The target is the ribosomal processing cysteine protease Prp, from the Terrabacteria group.

Target sequence: MINIKKKKNVITISGHANYRDKDDIVCASVSSIMYTSVNALLRFDEKSIEYMDDGNTVTIKVNKDDDITNTLIINMLSLFNELALKYKKNINFEMEEE

Starting binder: HRSRKLSPEIQAYVFAPYSLADAIEEVLRRSGSASEERFEELDRAKERLREEAENGDDERVYEAAQELQDIAIEFLREQ

The predicted pose of the binder on its target:
């Protein structure tokens, strides 16, 4: 199962390193959304986010509070939510109120 | 023109670039600094990706998706 969690300005995606199951299309979809968004943010402004991948968990820390950074992050989270609603057995998506 | 379903993996590559391009277009319109020529270029890149997706050539779909992403990101950097 892929776990996507947002707590304050930190987003974590775990289970990404385990693309061994029949859920390849789900893992591929999460990866595509994540890398597309991260690439856009970092090419826009290297200071917009911090991206870390320890092999088990990807961590995205949002460091800027501007319209462009926020729009791209909101877009990414919206896509994760859509996938989680479609693949309820494969994706757990949690957002904490801030 | 023929319609084919893409592999599930390539379908994922279509959704993210389209959504990113739409989000970038929206934020650039709010800024008021981008030209209509830029928005038309972005729309043409979206159409190219849609056309390649319908033809079912996975390599060309991937290349069109990368092009759409590159164009959208370059418009952001012009801010």
């Amino acid at each position: 199962m892929i776990n996507i969690k947002k707590k304050k300005n930190v987003i974590t995606i775990s289970g990404h390193a385990n693309y061994r199951d029949k859920d390849d299309i789900v893992c591929a979809s999460v990866s595509s959304i994540m890398y597309t968004s991260v690439n856009a943010l970092l090419r826009f402004d290297e200071k917009s986010i911090e991206y870390m991948d320890d092999g088990n968990t990807v961590t995205i820390k949002v460091n800027k509070d501007d319209d462009i950074t926020n729009t791209l992050i909101i877009n990414m989270l919206s896509l994760f939510n859509e996938l989680a609603l479609k693949y309820k057995k494969n994706i757990n998506f949690e957002m904490e109120e801030e | 023109h023929r319609s084919r379903k893409l592999s599930p993996e390539i379908q994922a590559y279509v959704f993210a670039p389209y959504s990113l391009a739409d989000a970038i277009e929206e934020v650039l319109r709010r800024s008021g600094s981008a030209s209509e020529e830029r928005f038309e270029e972005l729309d043409r890149a979206k159409e190219r990706l849609r056309e390649e997706a319908e033809n079912g050539d996975d390599e060309r779909v991937y290349e069109a998706a990368q092009e759409l992403q590159d164009i959208a990101i370059e418009f952001l950097r012009e801010q």

Nothing was measured in a lab: every structure and outcome here was a computer prediction.

## Step 1: I24L

The first mutation replaced Ile24, in the binder's first helix, which only grazed the target's Leu72. The modelled interface deteriorated sharply, and the starting design remained the running best. The variant could not be placed reliably on the target. So slight a contact does not explain this, though isoleucine's shape may have mattered within the binder's own fold.

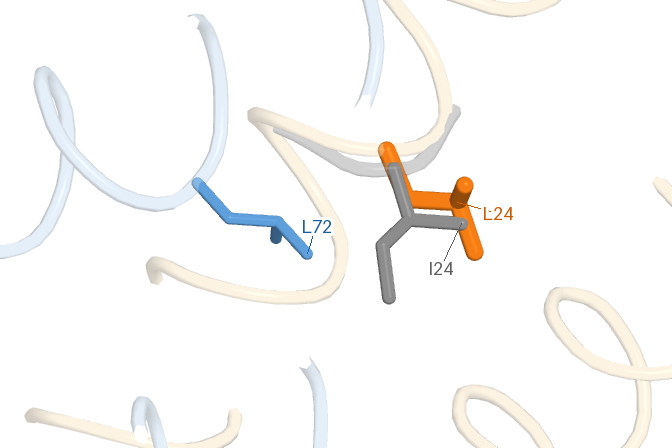
I24L near the target's Leu72, with the old side chain in gray, the new one in orange and target residues in blue. In every panel, a dashed line is a polar contact in that particular model; the discussion ignores those that don't recur across predictions.

## Step 2: L76Q

Leu76, in the binder's third helix, rested against the target's Phe44 and Ile68. With glutamine there, predicted affinity was far lower, and the mutation was dropped. No dependable binding arrangement emerged, probably because a polar amide was a poor partner for those two greasy side chains.

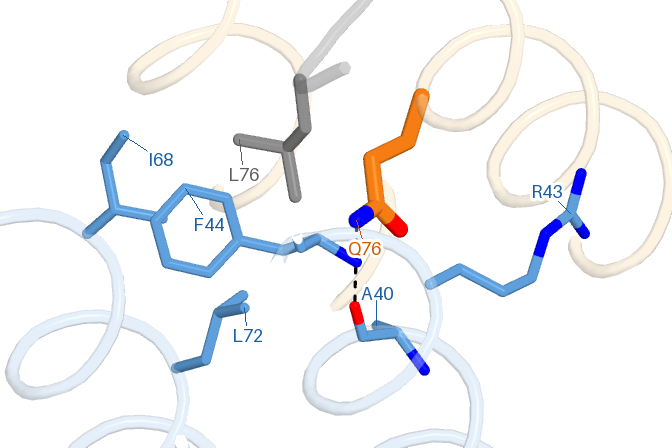
L76Q with the target's Ala40, Arg43, Phe44, Ile68 and Leu72.

## Step 3: A12M

In the first helix, Ala12 sat against the target's Ser29 and made a backbone hydrogen bond to its Ser32. Methionine performed about equally in silico and was not kept. It retained the Ser29 contact without the hydrogen bond, suggesting room for a longer side chain but little reward for one.

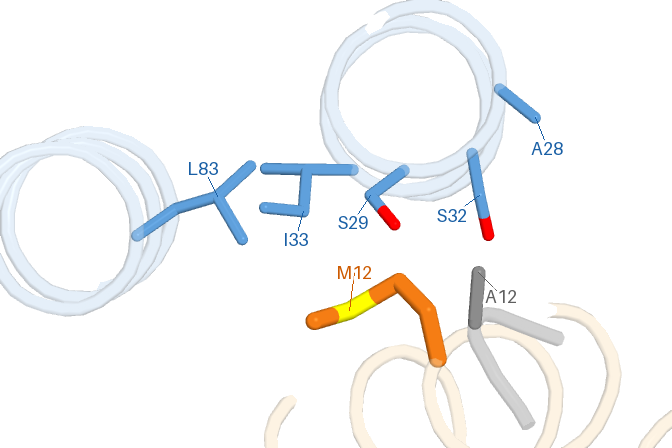
A12M with the target's Ala28, Ser29, Ser32, Ile33 and Leu83.

## Step 4: R30N

Further along that helix, Arg30 formed a salt bridge with the target's Asp67 and a hydrogen bond to its Thr71. Changing it to asparagine was predicted to diminish binding greatly, so arginine stayed. Asn30 made no lasting contact with the target; being short and neutral, it presumably could neither reach these partners nor complement the aspartate's charge.

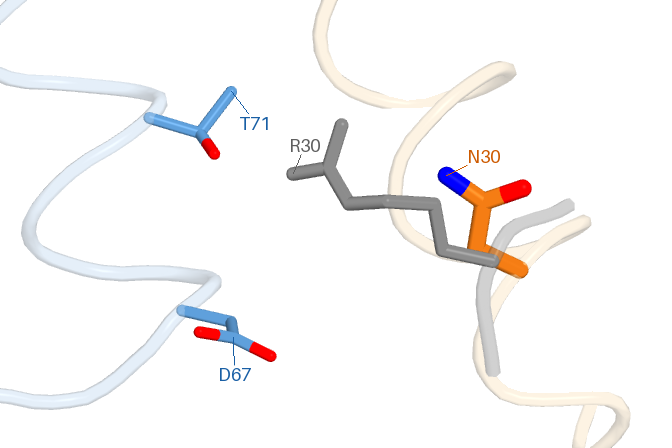
R30N beside the target's Asp67 and Thr71.

## Step 5: I73K

Ile73, in the third helix, lay against the target's Ala40 and Arg43. The lysine variant underperformed the running best in silico and was set aside.

Lys73 touched the target's Asn39 and Arg43 instead. The binder's Asp70 lost its salt bridge to Arg43, and its Arg77 lost a hydrogen bond to that residue's backbone. Binder Leu76 traded target Ile68 for Ala40, while binder Gln79 met target Phe44. A positive charge beside the target's arginine may have unsettled the whole patch.

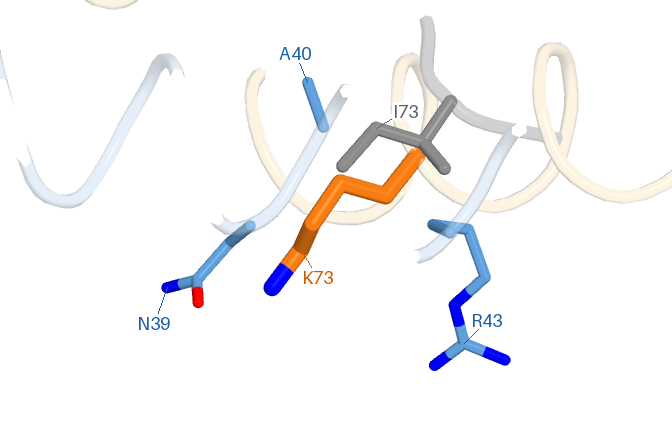
I73K with the target's Asn39, Ala40 and Arg43.

## Step 6: A23G

This step removed the methyl group of Ala23, a first-helix residue that touched the target's Asn75. Predicted affinity was much lower, and the running best stood. The glycine variant had no trustworthy position on the target. Glycine offers no side chain for packing and tends to loosen helices, and either could have contributed.

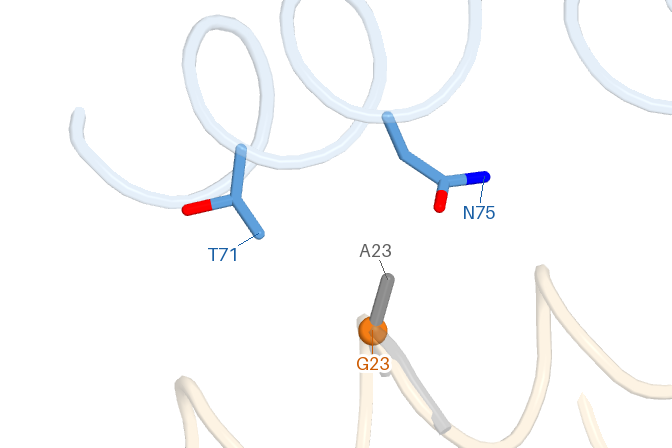
A23G, with the variant overlaid on the earlier design's pose, near the target's Thr71 and Asn75.

## Step 7: V27H

Val27, one helical turn on, nestled against the target's Asp67, Ile68 and Thr71. With histidine in its place, the modelled interface deteriorated badly, so valine was retained. His27 touched only Ile68. The binder's Arg30 also lost its hydrogen bond to target Thr71, and its Arg77 stopped leaning on target Arg43. The larger, polar ring likely fitted poorly in a space suited to a compact hydrophobic group.

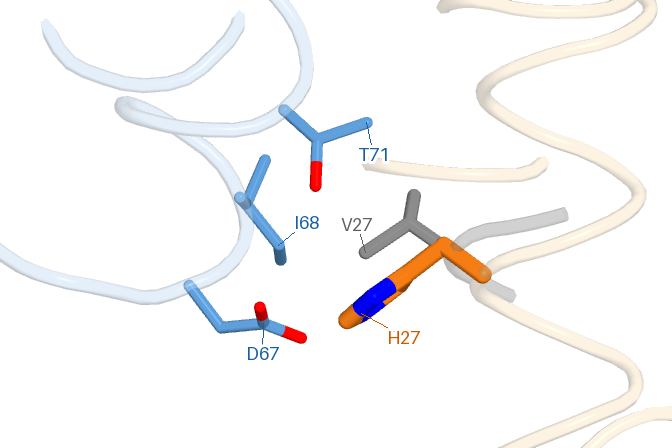
V27H with the target's Asp67, Ile68 and Thr71.

## Step 8: P17I

Pro17 sat within the first helix and had no persistent contact with the target. Isoleucine here was predicted to boost binding, and the variant became the running best.

Both Ile17 and the binder's Tyr13 now touched the target's Thr36, while binder Leu20 lost that contact and binder Ala12 lost its hydrogen bond to target Ser32. Proline cannot donate a backbone hydrogen bond and often bends a helix, so its removal may have let this helix settle differently. This step alone could not separate that effect from the added packing.

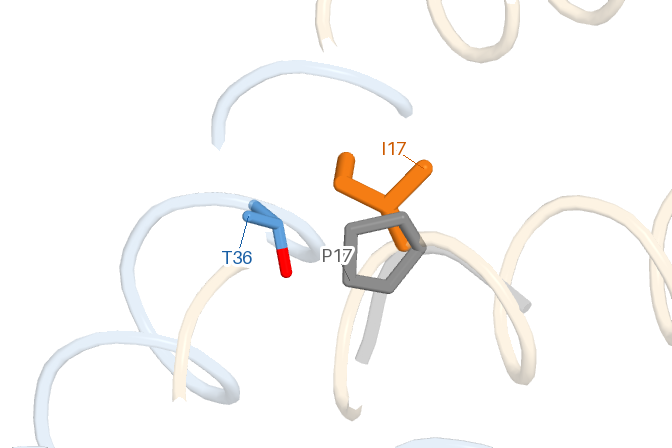
P17I next to the target's Thr36.

## Step 9: P8L

Another proline, Pro8, lay near the start of the first helix against the target's Ile25. Leucine left predicted affinity essentially unchanged and was not adopted. It touched both Ile25 and the target's Asp23. Proline is usually comfortable in a helix's opening turn, so there may have been little strain to relieve.

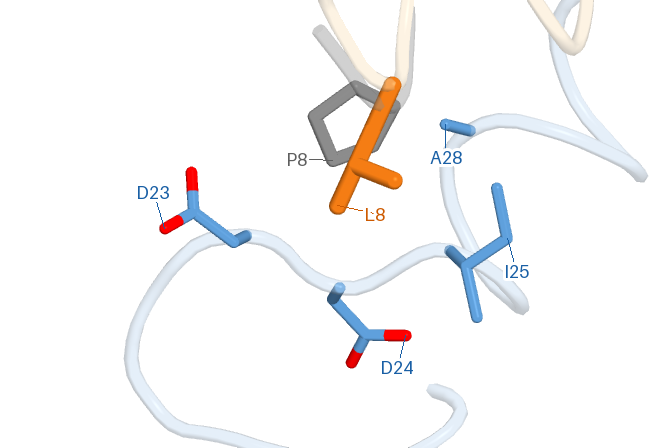
P8L with the target's Asp23, Asp24, Ile25 and Ala28.

## Step 10: R77K

Arg77, in the third helix, donated a hydrogen bond to the backbone of the target's Arg43. On switching to lysine, the modelled interface held steady, and the running best kept its arginine. Lys77 preserved the bond and also touched the target's Phe44. Either long, positive side chain apparently could do the job.

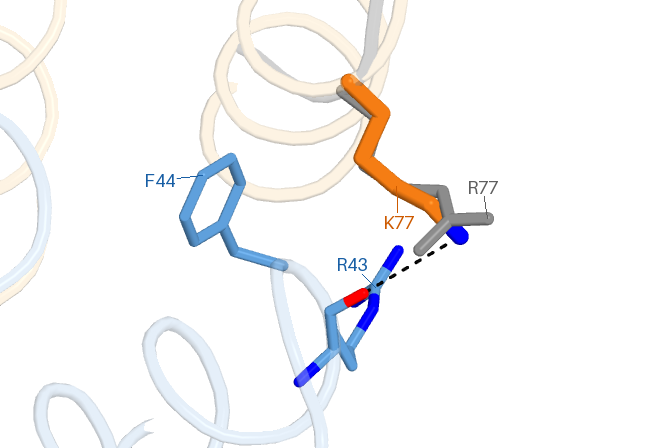
R77K with the target's Arg43 and Phe44.

## Step 11: R30S

Serine was next to replace the binder's Arg30, which still paired with the target's Asp67 and Thr71. This variant underperformed by a wide margin in silico and was discarded. Like asparagine, serine kept no stable hold on the target, strengthening the inference that this position needed reach, positive charge or both.

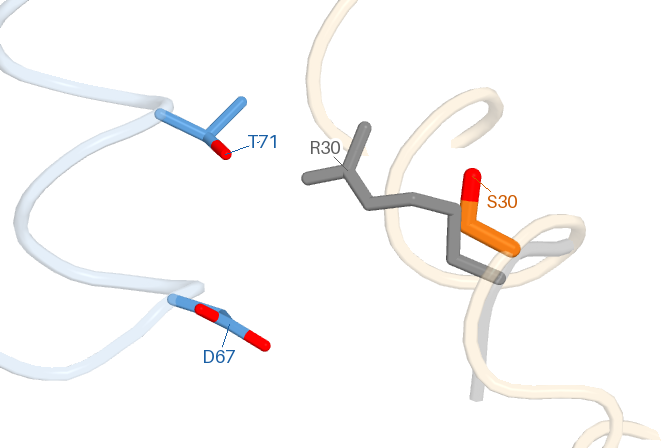
R30S beside the target's Asp67 and Thr71.

## Step 12: F15L

Phe15, in the first helix, leaned on the target's Leu79. Leucine was predicted to leave binding about where it was, and it was not carried forward. Leu15 had no consistent target contact, which suggested that the ring's packing contributed little.

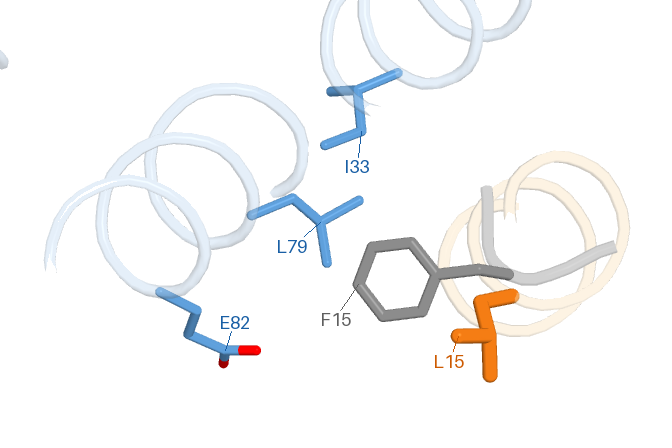
F15L with the target's Ile33, Leu79 and Glu82.

## Step 13: R77F

The binder's Arg77, hydrogen-bonded to the backbone of the target's Arg43, was this time changed to phenylalanine. Predicted affinity fell steeply, and arginine stayed. The variant's placement on the target was uncertain. Unlike arginine or lysine, phenylalanine has no side-chain hydrogen bond donor, a plausible cause, although its rigid bulk could also have interfered.

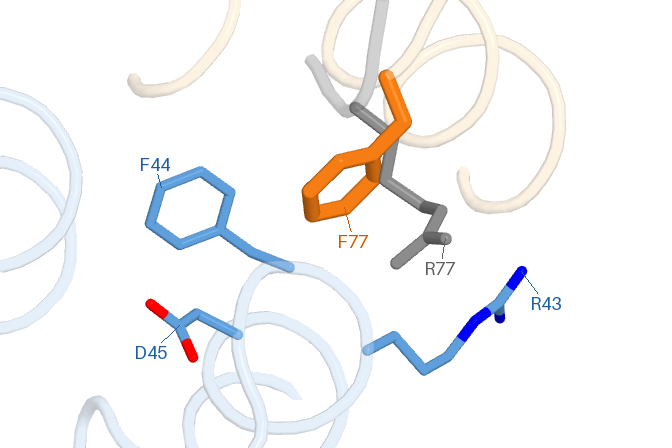
R77F, with the variant overlaid on the earlier design's pose, near the target's Arg43, Phe44 and Asp45.

## Step 14: Y13F

This mutation stripped the hydroxyl from Tyr13, a first-helix residue lying against the target's Thr36. The variant roughly matched the running best in silico without replacing it. Phe13 made the same contact, so the hydroxyl appeared dispensable.

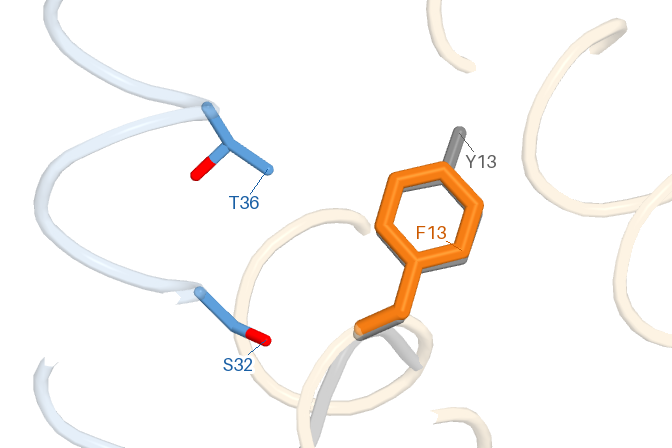
Y13F with the target's Ser32 and Thr36.

## Step 15: A23V

The binder's Ala23, in contact with the target's Asn75, was enlarged to valine. The modelled interface neither improved nor deteriorated appreciably, and alanine remained. Val23 still touched Asn75. Taken with the glycine result, this suggested that a small side chain was needed here and that a little extra bulk was merely tolerated.

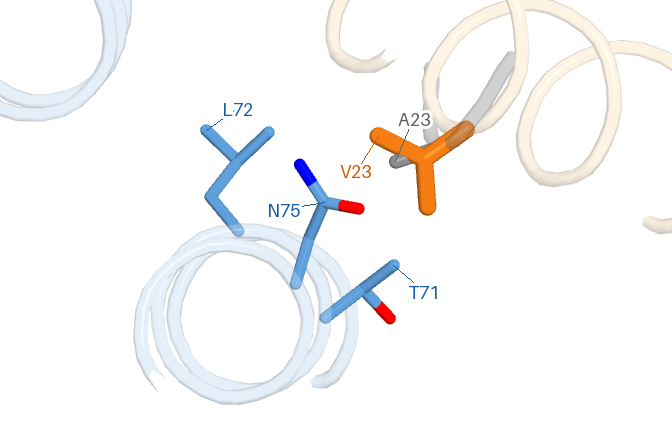
A23V with the target's Thr71, Leu72 and Asn75.

## Step 16: S19A

Ser19, midway along the first helix, hydrogen-bonded to the target's Asn75 and touched its Leu79. With alanine, predicted affinity was higher, and this became the new running best. Ala19 gave up the hydrogen bond but kept the Leu79 contact. Alanine favors helices more than serine does and suits a leucine neighbor, which may have outweighed a polar bond that had to compete with water.

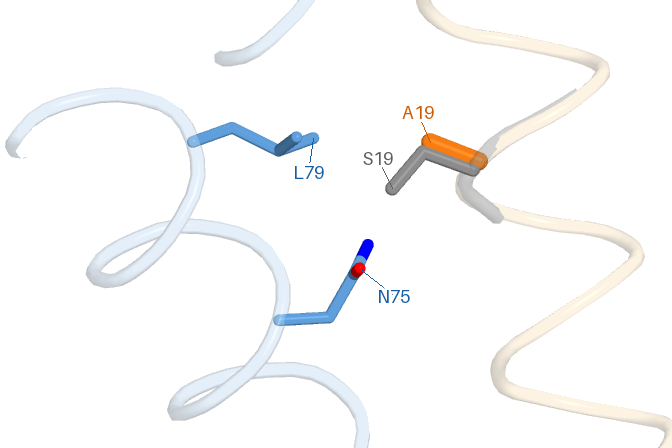
S19A with the target's Asn75 and Leu79.

## Step 17: E9K

Glu9, early in the first helix, sat near the like-charged Asp23 of the target. Reversing the charge with lysine made no real difference to predicted binding, so glutamate stayed. Lys9 just brushed the target's Ala28 and Ser32, and the binder's Val27 picked up a contact with target Asp67. No salt bridge to Asp23 appeared, and the original repulsion was probably mild.

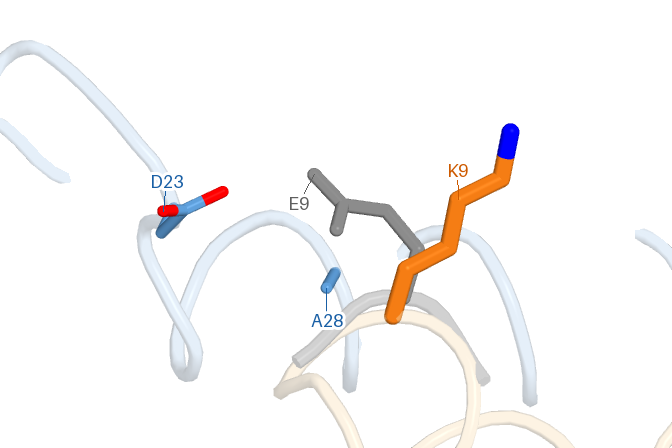
E9K with the target's Asp23 and Ala28.

## Step 18: R2S

Arg2, in the binder's N-terminal loop, had no regular contact with the target. The serine variant performed on a par with the running best in silico and was not retained. Ser2 also stayed clear of the target, which likely explained the indifference, although the distant binder residue Arg77 gained packing against target Arg43.

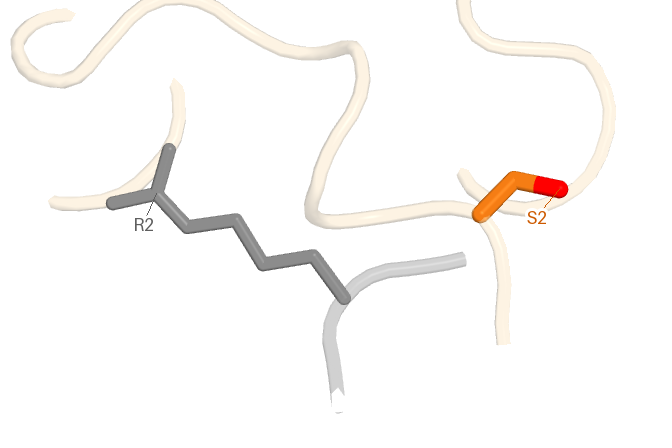
R2S, with the old binder overlaid on the new pose and no target residue close enough to draw.

## Step 19: I17A

The binder's Ile17, which touched the target's Thr36, was trimmed to alanine. Predicted affinity was about the same, and isoleucine was kept. Ala17 no longer maintained a target contact. The gain in step 8 therefore probably came mostly from removing proline, with isoleucine's packing adding little.

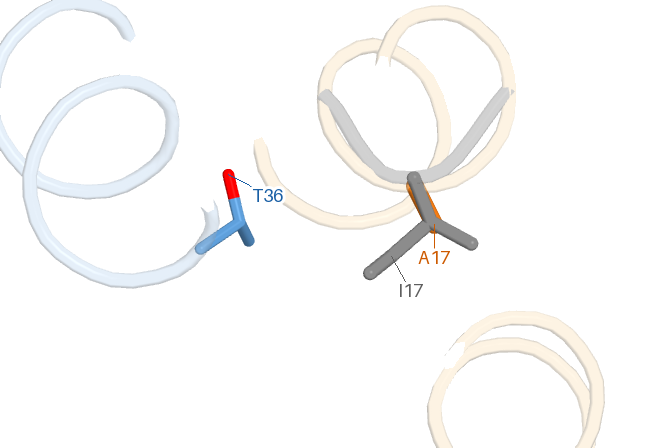
I17A next to the target's Thr36.

## The final design

The best design carried P17I and S19A. It far outperformed the starting binder in silico, and its interface was predicted with confidence.

Final binder: HRSRKLSPEIQAYVFAIYALADAIEEVLRRSGSASEERFEELDRAKERLREEAENGDDERVYEAAQELQDIAIEFLREQ

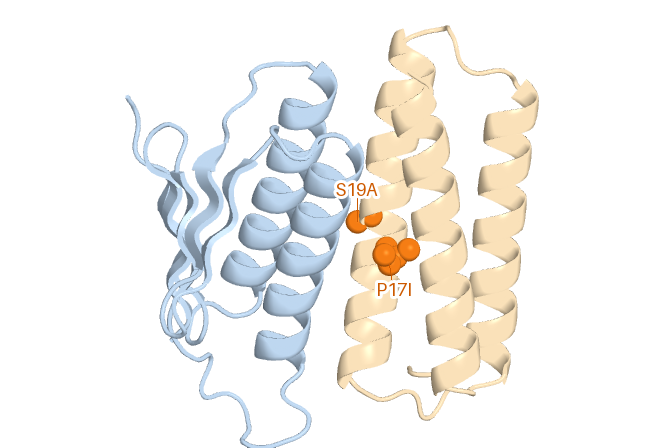
The final complex, with the target in pale blue, the binder in pale orange and the side chains that differ from the start as orange spheres.

## What the predictions favor against Prp

The predictions favored compact nonpolar side chains against the target's helices: binder Val27 on target Ile68 and Thr71, binder Leu76 on target Phe44 and Ile68, and binder Ile73 on target Ala40 and Arg43. Polar or charged replacements at these positions lowered predicted affinity. Binder position 24 preferred isoleucine to leucine, for unclear reasons.

Long, positive side chains suited two other binder positions: arginine at 30, facing the target's Asp67 and Thr71, and arginine or lysine at 77, reaching the backbone of its Arg43. Short neutral residues at 30 and phenylalanine at 77 were strongly disfavored. Binder Asp70 also formed a salt bridge with target Arg43, though it was never varied.

Along the binder's first helix, the predictions favored alanine over serine at 19, beside the target's Leu79, and alanine or valine at 23, against its Asn75. Binder positions 2, 8, 9, 12, 13 and 15 tolerated the changes tried. The residues to avoid in the middle of this helix were proline at 17 and glycine at 23.